How does a small protein hold on to a surface that mixes greasy side chains with charged ones and exposed backbone? Burying nonpolar surface pays, but a polar group stripped of water needs a new partner. That is the problem posed by this site on a peptidyl-prolyl cis-trans isomerase, and we approach it with a helical minibinder of 76 residues. Every structure and outcome here comes from prediction, not experiment.

The target: MDQHTGRQTAVILETSMGVIQLELYSHHAPKTCHNFSELANRGYYNGTVFHRVVADFMAQGGDPTGTGRGGRSIYGDKFEDEIHPELRFTGAGILAMANSGPNSNTSQFFLTLAPTPHLDKKHTIFGRVQEGLKVLERIGSVNVDSEDRPREPVKILKARVVEKQA

The starting binder: MDFKELIETLKTEAPKAFKKFVELYKEGKEDEAIESLAKYVSKNKITGVAGLSLEELKKLFKELIKSEEFKEFLKQ

Folding the sequences together gives this model.
């Protein structure tokens, strides 16, 4: 938690379709943000893909296996949700953890392409697209196969942490 | 999750897979429809059902096609 130093944490995804900068909500979801930024710092997301893209819903990635069934957290395997009632799925560009039910977060995340209120209170929201929403829109419009996998891979070439003094 | 909520979730989170499910059902291919949707959902993290096994999903979708909610959906 960087609040004591006055730092602001962002993560930049350098994707094969352009750059997305993510603001992290460290106050609301400190454990989730620490996991995400640390995985980024370790290069865990480098070379991974957005393996599932559903138009008008979300783009999902963060699985080094690319299967949708993989990924580990920095805490080992699964860790708890950090759900806050003031954070809701109100629009595109919301950063949240994918999961397999309550308290099953590992490494997989998604970026919304539209409001998704049916997800409210079911997924940890831990950030938003600060810059690059048009890149995300283009990612959300790629051709996908019957499994919603992009026909041309959309890669995270490099994920890196950017910290700014407040 | 009730069946109305399940239908809306599948329409949002798995539109292609759900469309194929409905098409196969309408062609009288009920077992194939159930198998196709259950396989998709077992591979992907679909809200509300992400923790169900393939067999649990097949049973759920057998119940879905018998539901009044699905019958009403088909009238649209």
């Amino acid at each position: 938690m960087d609040q004591h130093t006055g730092r602001q944490t962002a993560v930049i995804l350098e994707t094969s379709m352009g750059v997305i900068q993510l603001e992290l909500y460290s106050h609301h979801a400190p454990k989730t943000c620490h996991n995400f930024s640390e995985l980024a710092n370790r290069g865990y997301y480098n070379g991974t893909v957005f393996h599932r893209v559903v138009a008008d819903f979300m783009a999902q990635g963060g699985d080094p296996t690319g299967t949708g069934r993989g990924g580990r957290s920095i805490y080992g395997d699964k860790f708890e949700d950090e759900i806050h009632p003031e954070l809701r799925f109100t629009g595109a560009g919301i950063l949240a953890m994918a999961n397999s039910g309550p308290n099953s977060n590992t490494s997989q995340f998604f970026l919304t392409l539209a409001p998704t209120p049916h997800l409210d209170k079911k997924h940890t929201i831990f950030g938003r697209v600060q810059e690059g929403l048009k890149v995300l829109e283009r990612i959300g419009s790629v051709n996908v196969d019957s499994e919603d996998r992009p026909r041309e891979p959309v890669k995270i070439l490099k994920a890196r942490v950017v910290e700014k003094q407040a | 999750m009730d069946f109305k909520e399940l239908i809306e979730t599948l329409k949002t989170e798995a539109p292609k897979a759900f469309k194929k499910f409905v098409e196969l059902y309408k062609e009288g291919k009920e077992d194939e429809a159930i198998e196709s949707l259950a396989k998709y959902v077992s591979k992907n993290k679909i809200t509300g059902v992400a923790g169900l096994s393939l067999e649990e999903l097949k049973k759920l979708f057998k119940e879905l096609i018998k539901s009044e909610e699905f019958k009403e959906f088909l009238k649209q």

Each candidate makes one or more substitutions in the incumbent, the best binder so far, and is compared with it.

## Leucine at 13, with changes at 40 and 50

What happens if we combine E13L, Y40F and A50D? Glu13, in the binder's first helix, lies against the target's Phe57 and His118, hydrogen-bonding to His118 and, through its backbone, to Arg52. The binder's Tyr40, in helix 3, hydrogen-bonds to Arg52 and Asp148 and leans on Glu147, while its loop residue Ala50 rests on Ser100.

The candidate ranks far worse, with no reliable placement on the target. Two side chains lose their hydrogen-bonding groups and a third gains a charge, so we cannot single out a cause.

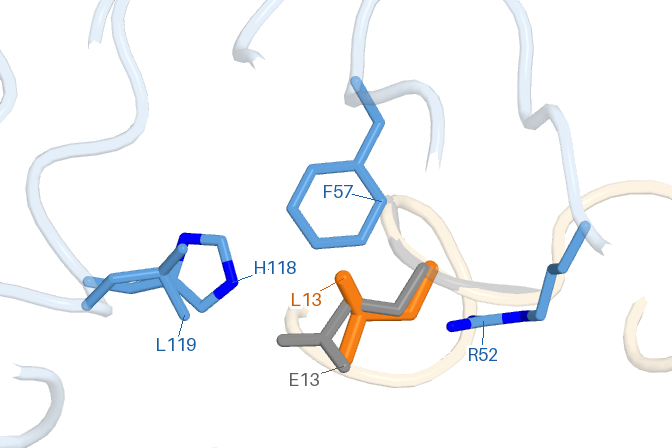
E13L laid onto the earlier pose near Arg52, Phe57 and His118, with the old side chain gray, the new one orange and target residues blue. These views use one predicted model apiece and draw its polar contacts as dashes; the description keeps to bonds found in a majority of the models.

## Tyrosine at 13, with changes at 40 and 50

Do E13Y, Y40F and A50V fare differently? The same contacts are at stake, but Glu13 now gives way to a ring with a hydroxyl, and Ala50 to an uncharged residue.

This too is a much poorer predicted binder, and its pose is uncertain. Both candidates remove the Tyr40 hydroxyl, making it a suspect, though both also replace Glu13.

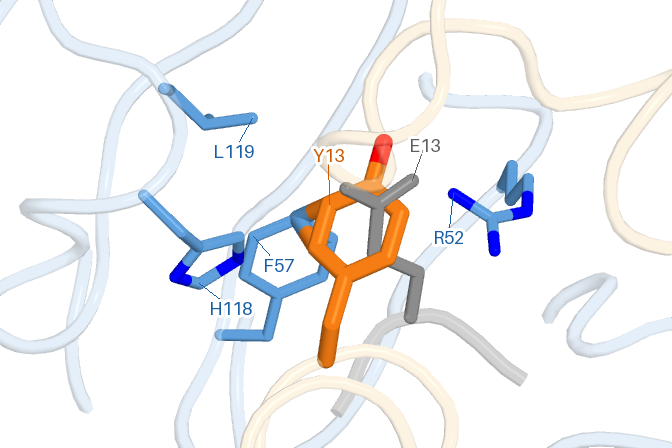
E13Y beside the target's Arg52, Phe57, His118 and Leu119.

## Positions 13, 16 and 45

Suppose we keep Tyr40 and try E13F, K16R and K45P? Besides Glu13, this alters Lys16 in helix 2, which hydrogen-bonds to the backbone of the target's Val144, and the loop's Lys45, which lies along the target's Ala98 and Asn99 and hydrogen-bonds to Ser100.

The trio is expected to hurt badly, and no dependable pose emerges. Proline could distort the loop, or phenylalanine could crowd its neighbors, but these remain guesses.

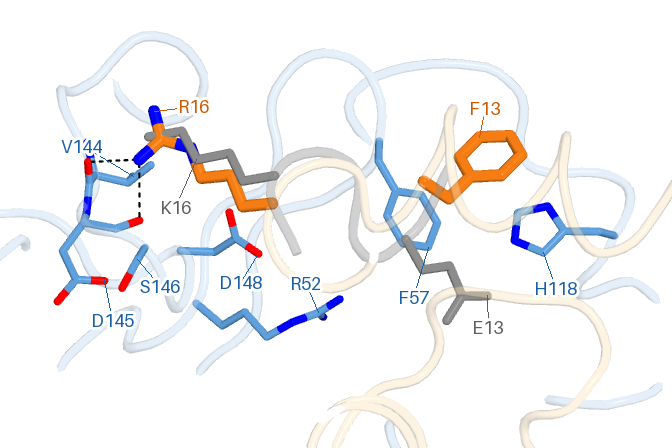
E13F and K16R with the target's Arg52, Phe57, His118, Val144 and Asp148.

## Isoleucine at 12

What does T12I do alone? The binder's Thr12, in helix 1, sits against the target's Phe57 and His118.

It is predicted to stabilize the complex, and becomes the incumbent. Ile12 touches the same rings. It keeps threonine's branched shape while trading the hydroxyl for hydrocarbon, which probably suits those ring faces better.

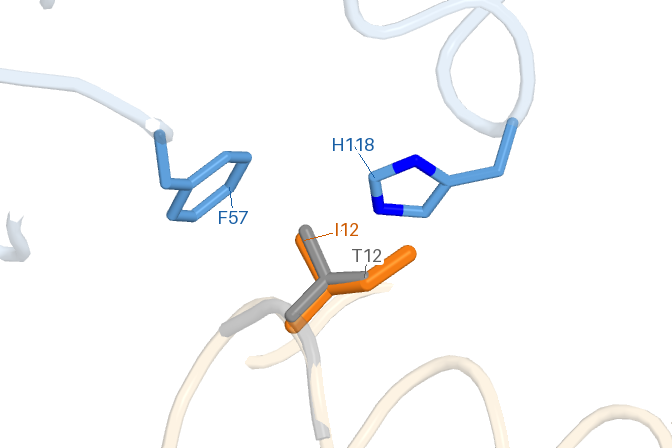
T12I next to the target's Phe57 and His118.

## Methionine at 13

Can E13M, next door, do the same? The binder's Glu13 also meets Phe57 and His118, and has its hydrogen bonds to His118 and Arg52.

The candidate scores far below the incumbent and has no trustworthy pose. Here the single substitution is responsible, but we cannot tell whether the lost hydrogen bond to His118, the lost charge or methionine's shape matters most.

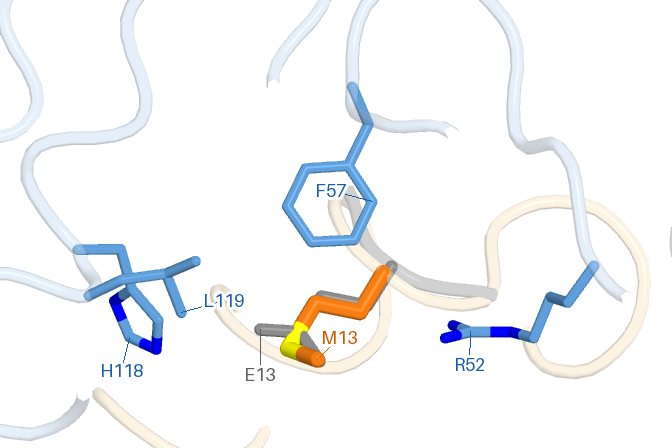
E13M among the target's Arg52, Phe57, His118 and Leu119.

## Serine at 51

Will G51S register at all? Gly51, in the binder's loop, only grazes the target's Ser100.

It ranks better and is carried forward. Ser51 still only grazes Ser100, while the binder's Lys45 swaps its hydrogen bond to that residue for simple contact. This does not explain the gain; perhaps serine restrains a flexible loop.

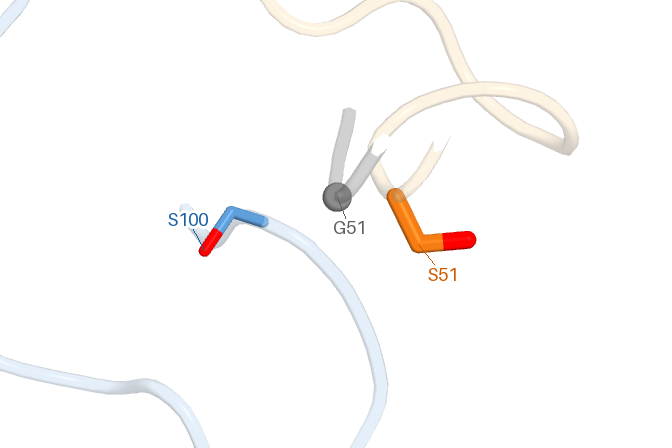
G51S near the target's Ser100.

## Positions 9, 13 and 46

What about T9I, E13I and I46V together? The binder's Thr9, in helix 1, brushes the target's His118, Glu13 has the contacts we have seen, and the loop's Ile46 hardly reaches Arg52.

The result is a better predicted binder, and all three substitutions stay. Ile9 now presses on His118. Ile13 keeps the backbone bond to Arg52 and the contact with both rings, so a side-chain bond to His118 is dispensable in this setting. Val46 settles into a target pocket lined by Phe57, Met58, Gln60, Ala98, Phe110, Leu119 and His123, its backbone bonding to Arg52. Elsewhere, the binder's Lys43 gains a salt bridge to Glu147, Lys16 comes near the like-charged Arg151, and Ile12 leaves His118. Filling the pocket is an attractive explanation, but no substitution can claim the credit alone.

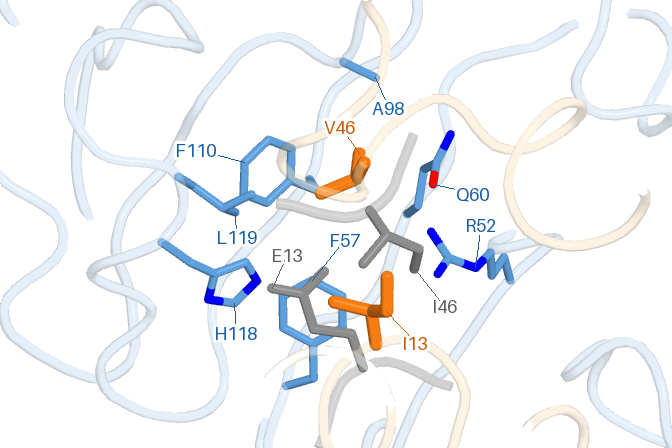
I46V and E13I, with the old binder laid onto the new pose, among the target's Arg52, Phe57, Phe110 and His118.

## Asparagine at 48

Is there room for G48N? The binder's loop residue Gly48 makes a backbone hydrogen bond to the target's Lys122.

The substitution is predicted to destabilize the complex. Asn48 has no persistent target contact, and the bond to Lys122 is gone. Glycine may allow a backbone conformation that presents this bond.

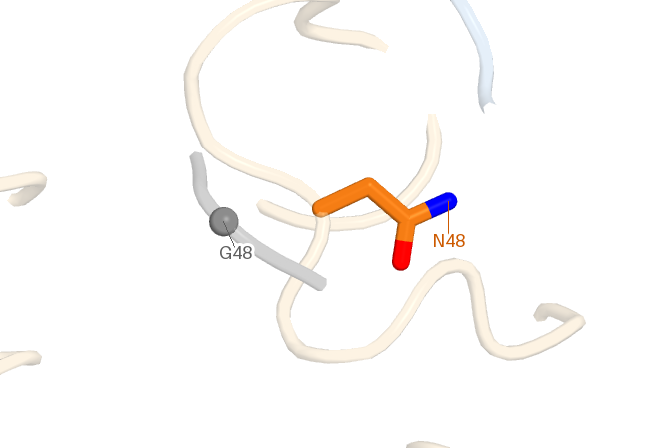
G48N, with the old binder laid onto the new pose and no target residue close enough to draw.

## Threonine at 46

How does the pocket respond to V46T? The binder's Val46 fills it, and threonine is nearly the same shape, with a hydroxyl in place of a methyl.

This candidate scores below the incumbent. Thr46 keeps the backbone bond to Arg52, still meets Met58 and Phe110, and adds a hydrogen bond to Gln60, but loses the rest of the lining. The new bond apparently fails to repay the lost nonpolar contact.

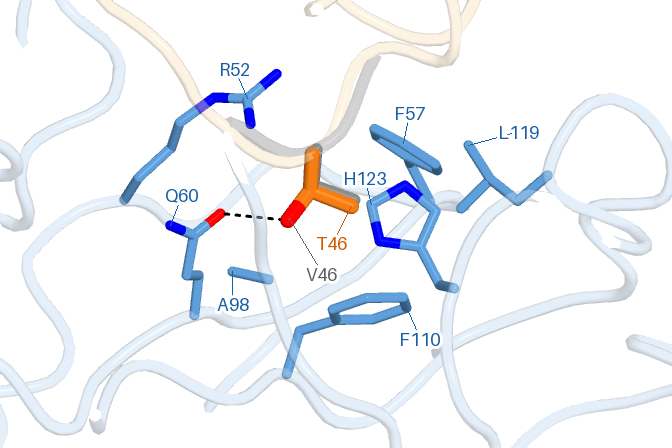
V46T among the target's Arg52, Phe57, Gln60, Phe110 and His123.

## Positions 40, 46 and 47

Could Y40F, V46F and T47S work as a set? The binder's Tyr40 bonds to the target's Arg52 and Asp148, Val46 occupies the pocket, and neighboring Thr47 lightly touches His118 and Leu119.

They rank far worse, leaving the binder's position unresolved. An oversized ring at 46 and the missing hydroxyl at 40 are both plausible causes.

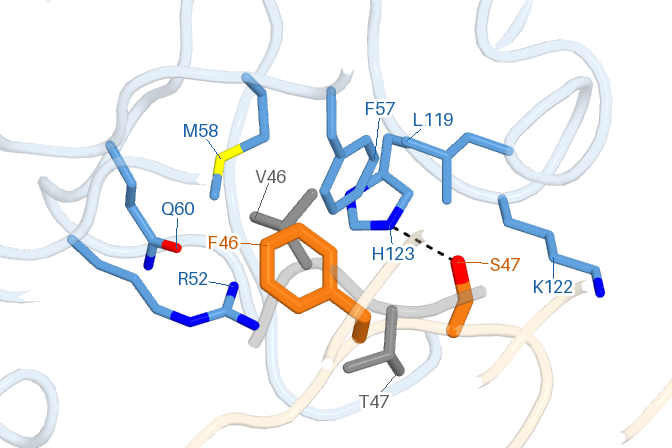
V46F and T47S near the target's Arg52, Phe57, Met58, Leu119 and Lys122.

## Positions 46, 48 and 50

What if the binder's loop takes V46L, G48S and A50L? These replace the pocket's valine, the glycine bonded to the target's Lys122 and the alanine resting on Ser100.

The combination is expected to hurt severely. Leu46 merely skims Arg52, Leu119 and His123, Ser48 loses the Lys122 bond, and Leu50 finds no lasting partner. The binder's Lys45 loses its hold on Ala98 and Ser100, although Val49 now reaches Lys122. The enlarged loop seems to have shifted out of its seat.

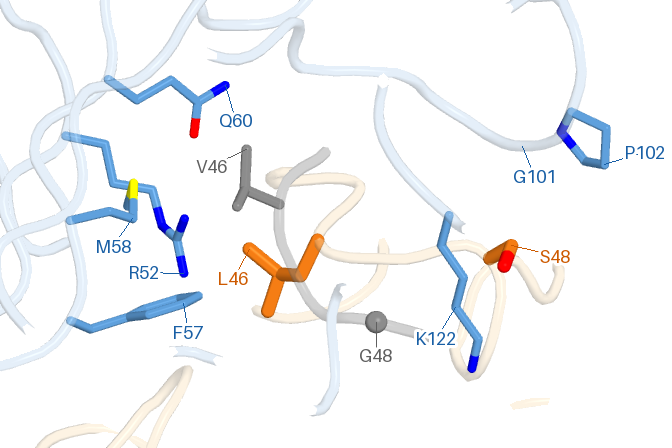
V46L and G48S with the target's Arg52, Phe57, Gly101, Pro102 and Lys122.

## Arginine at 45

Does K45R, which keeps the charge, make a difference? The binder's Lys45 runs along the target's Ala98, Asn99 and Gln108 and hydrogen-bonds to Ser100.

The two designs rank about level, so the incumbent stays. Arg45 retains Asn99 and Gln108, but gives up Ala98 and Ser100 for contact with Arg69 and hydrogen bonds to the backbone of Gly68 and Arg69. One set of polar partners seems to compensate for the other.

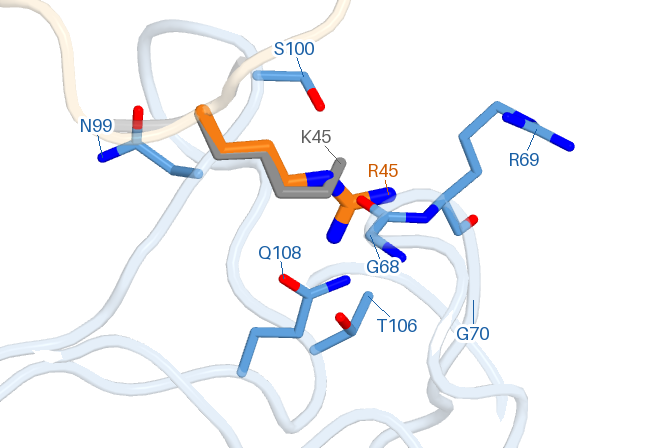
K45R beside the target's Gly68, Arg69, Asn99, Ser100 and Gln108.

## Positions 12, 13 and 44

Where do I12L, I13M and N44Y take us? The binder's Ile12 touches the target's Phe57, Ile13 touches Phe57 and His118, and the loop's Asn44 lies against Arg52.

The candidate falls far below the incumbent. Leu12 gains His118 as Met13 loses it, and Tyr44 adds contact with His51 and a hydrogen bond to the Glu147 backbone. Meanwhile the binder's Val46 loses Leu119, Lys45 loses its bond to Ser100, and Ala50 leaves Ser100. The new contacts may come at the price of displacing the loop.

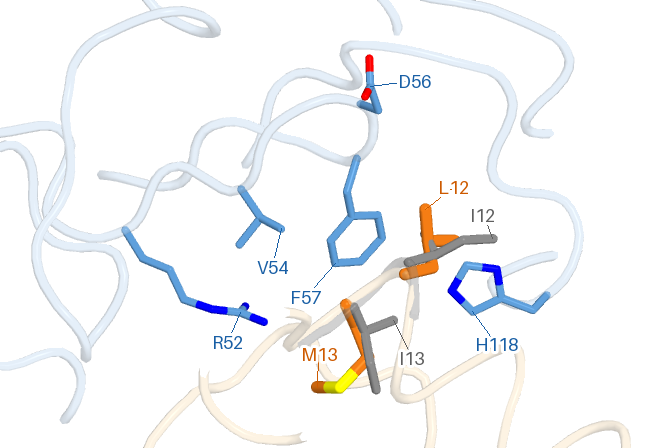
I13M and I12L near the target's Arg52, Val54, Phe57 and His118.

## Glutamate at 16

Should we reverse a charge with K16E? The binder's Lys16 hydrogen-bonds to the backbone of the target's Val144, but also sits near the positive Arg151.

The reversal is predicted to destabilize the complex greatly, and no credible pose remains. Glutamate cannot donate that hydrogen bond, and the target's Asp145 and Asp148 are nearby. These costs probably outweigh any attraction to Arg151.

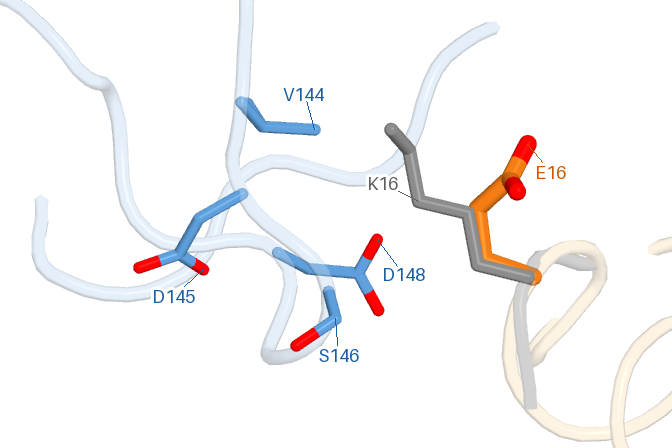
K16E laid onto the earlier pose beside the target's Val144, Asp145, Ser146 and Asp148.

## Positions 12, 45 and 46

How do I12L, K45F and V46F compare? They replace the binder's Ile12 on the target's Phe57, Lys45 with its bond to Ser100, and Val46 in the pocket.

This is a far poorer predicted binder. Leu12 moves from Phe57 to His118. Phe45 keeps Ala98, Asn99 and Gln108 and makes a backbone bond with Gly68, but Phe46 is out of the pocket, only brushing Asn99. The vacated pocket is a likely contributor, though it is not tested separately here.

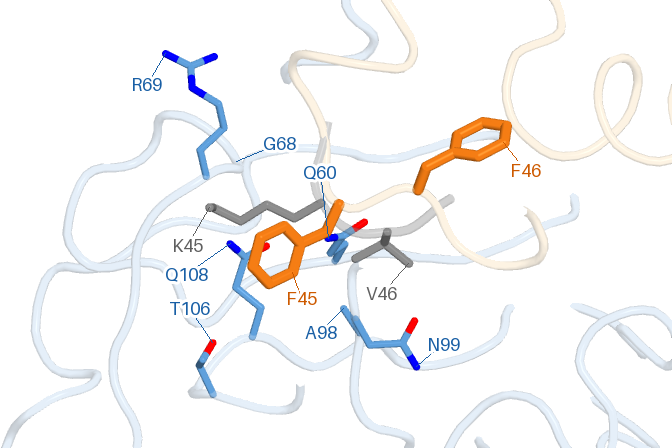
V46F and K45F, with the old binder laid onto the new pose, near the target's Gln60, Gly68, Ala98, Asn99 and Gln108.

## Serine at 46

And if we go smaller, with V46S? The binder's Val46 spans the pocket from the target's Phe57 to His123, its backbone bonded to Arg52.

Serine ranks much worse. Of the pocket lining it keeps only Ala98 and Phe110, and it hydrogen-bonds to the Asn99 backbone, while the binder's Lys45 takes over the bond to Arg52 and loses Ser100 and Gln108. Being both small and polar probably explains why serine costs more than threonine.

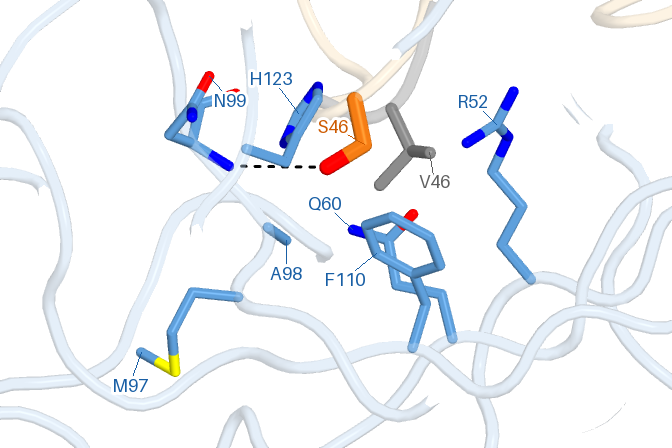
V46S among the target's Arg52, Gln60, Ala98, Asn99 and Phe110.

## What this target asks of a binder

The best design carries T9I, T12I, E13I, I46V and G51S. It ranks far better than the start, with a confidently predicted interface.

Its sequence: MDFKELIEILKIIAPKAFKKFVELYKEGKEDEAIESLAKYVSKNKVTGVASLSLEELKKLFKELIKSEEFKEFLKQ

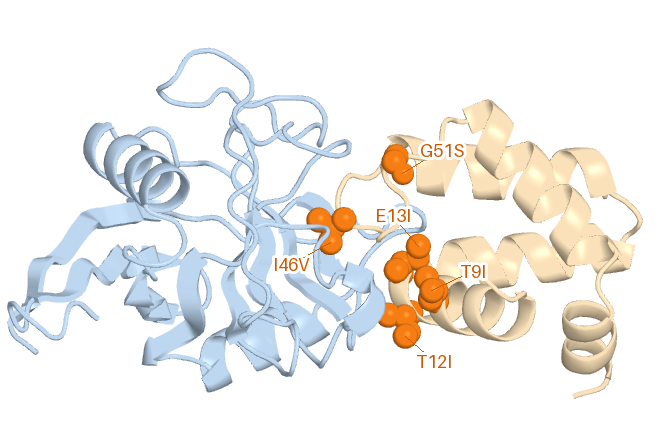
The final complex, with the target pale blue, the binder pale orange and the side chains that differ from the start as orange spheres.

The predictions favor a compact, branched, nonpolar side chain at binder position 46, with its backbone bonded to the target's Arg52. Valine fits; polar replacements rank worse, and larger ones do not fill the pocket in any design examined. Against the target's Phe57 and His118, the favored design presents isoleucines at 9, 12 and 13, though only Ile12 is tested alone, and other nonpolar residues at 13 appear only in poorer candidates.

Around this core, the predictions favor keeping the binder's Lys16 for the Val144 backbone, lysine or arginine at 45, glycine at 48 and serine at 51. Tyr40, bonded to the target's Arg52 and Asp148, also seems worth keeping, although its hydroxyl is only ever removed alongside other changes. They argue against an acid at 16, added bulk in the loop around the pocket, and trading nonpolar contact inside that pocket for a hydrogen bond.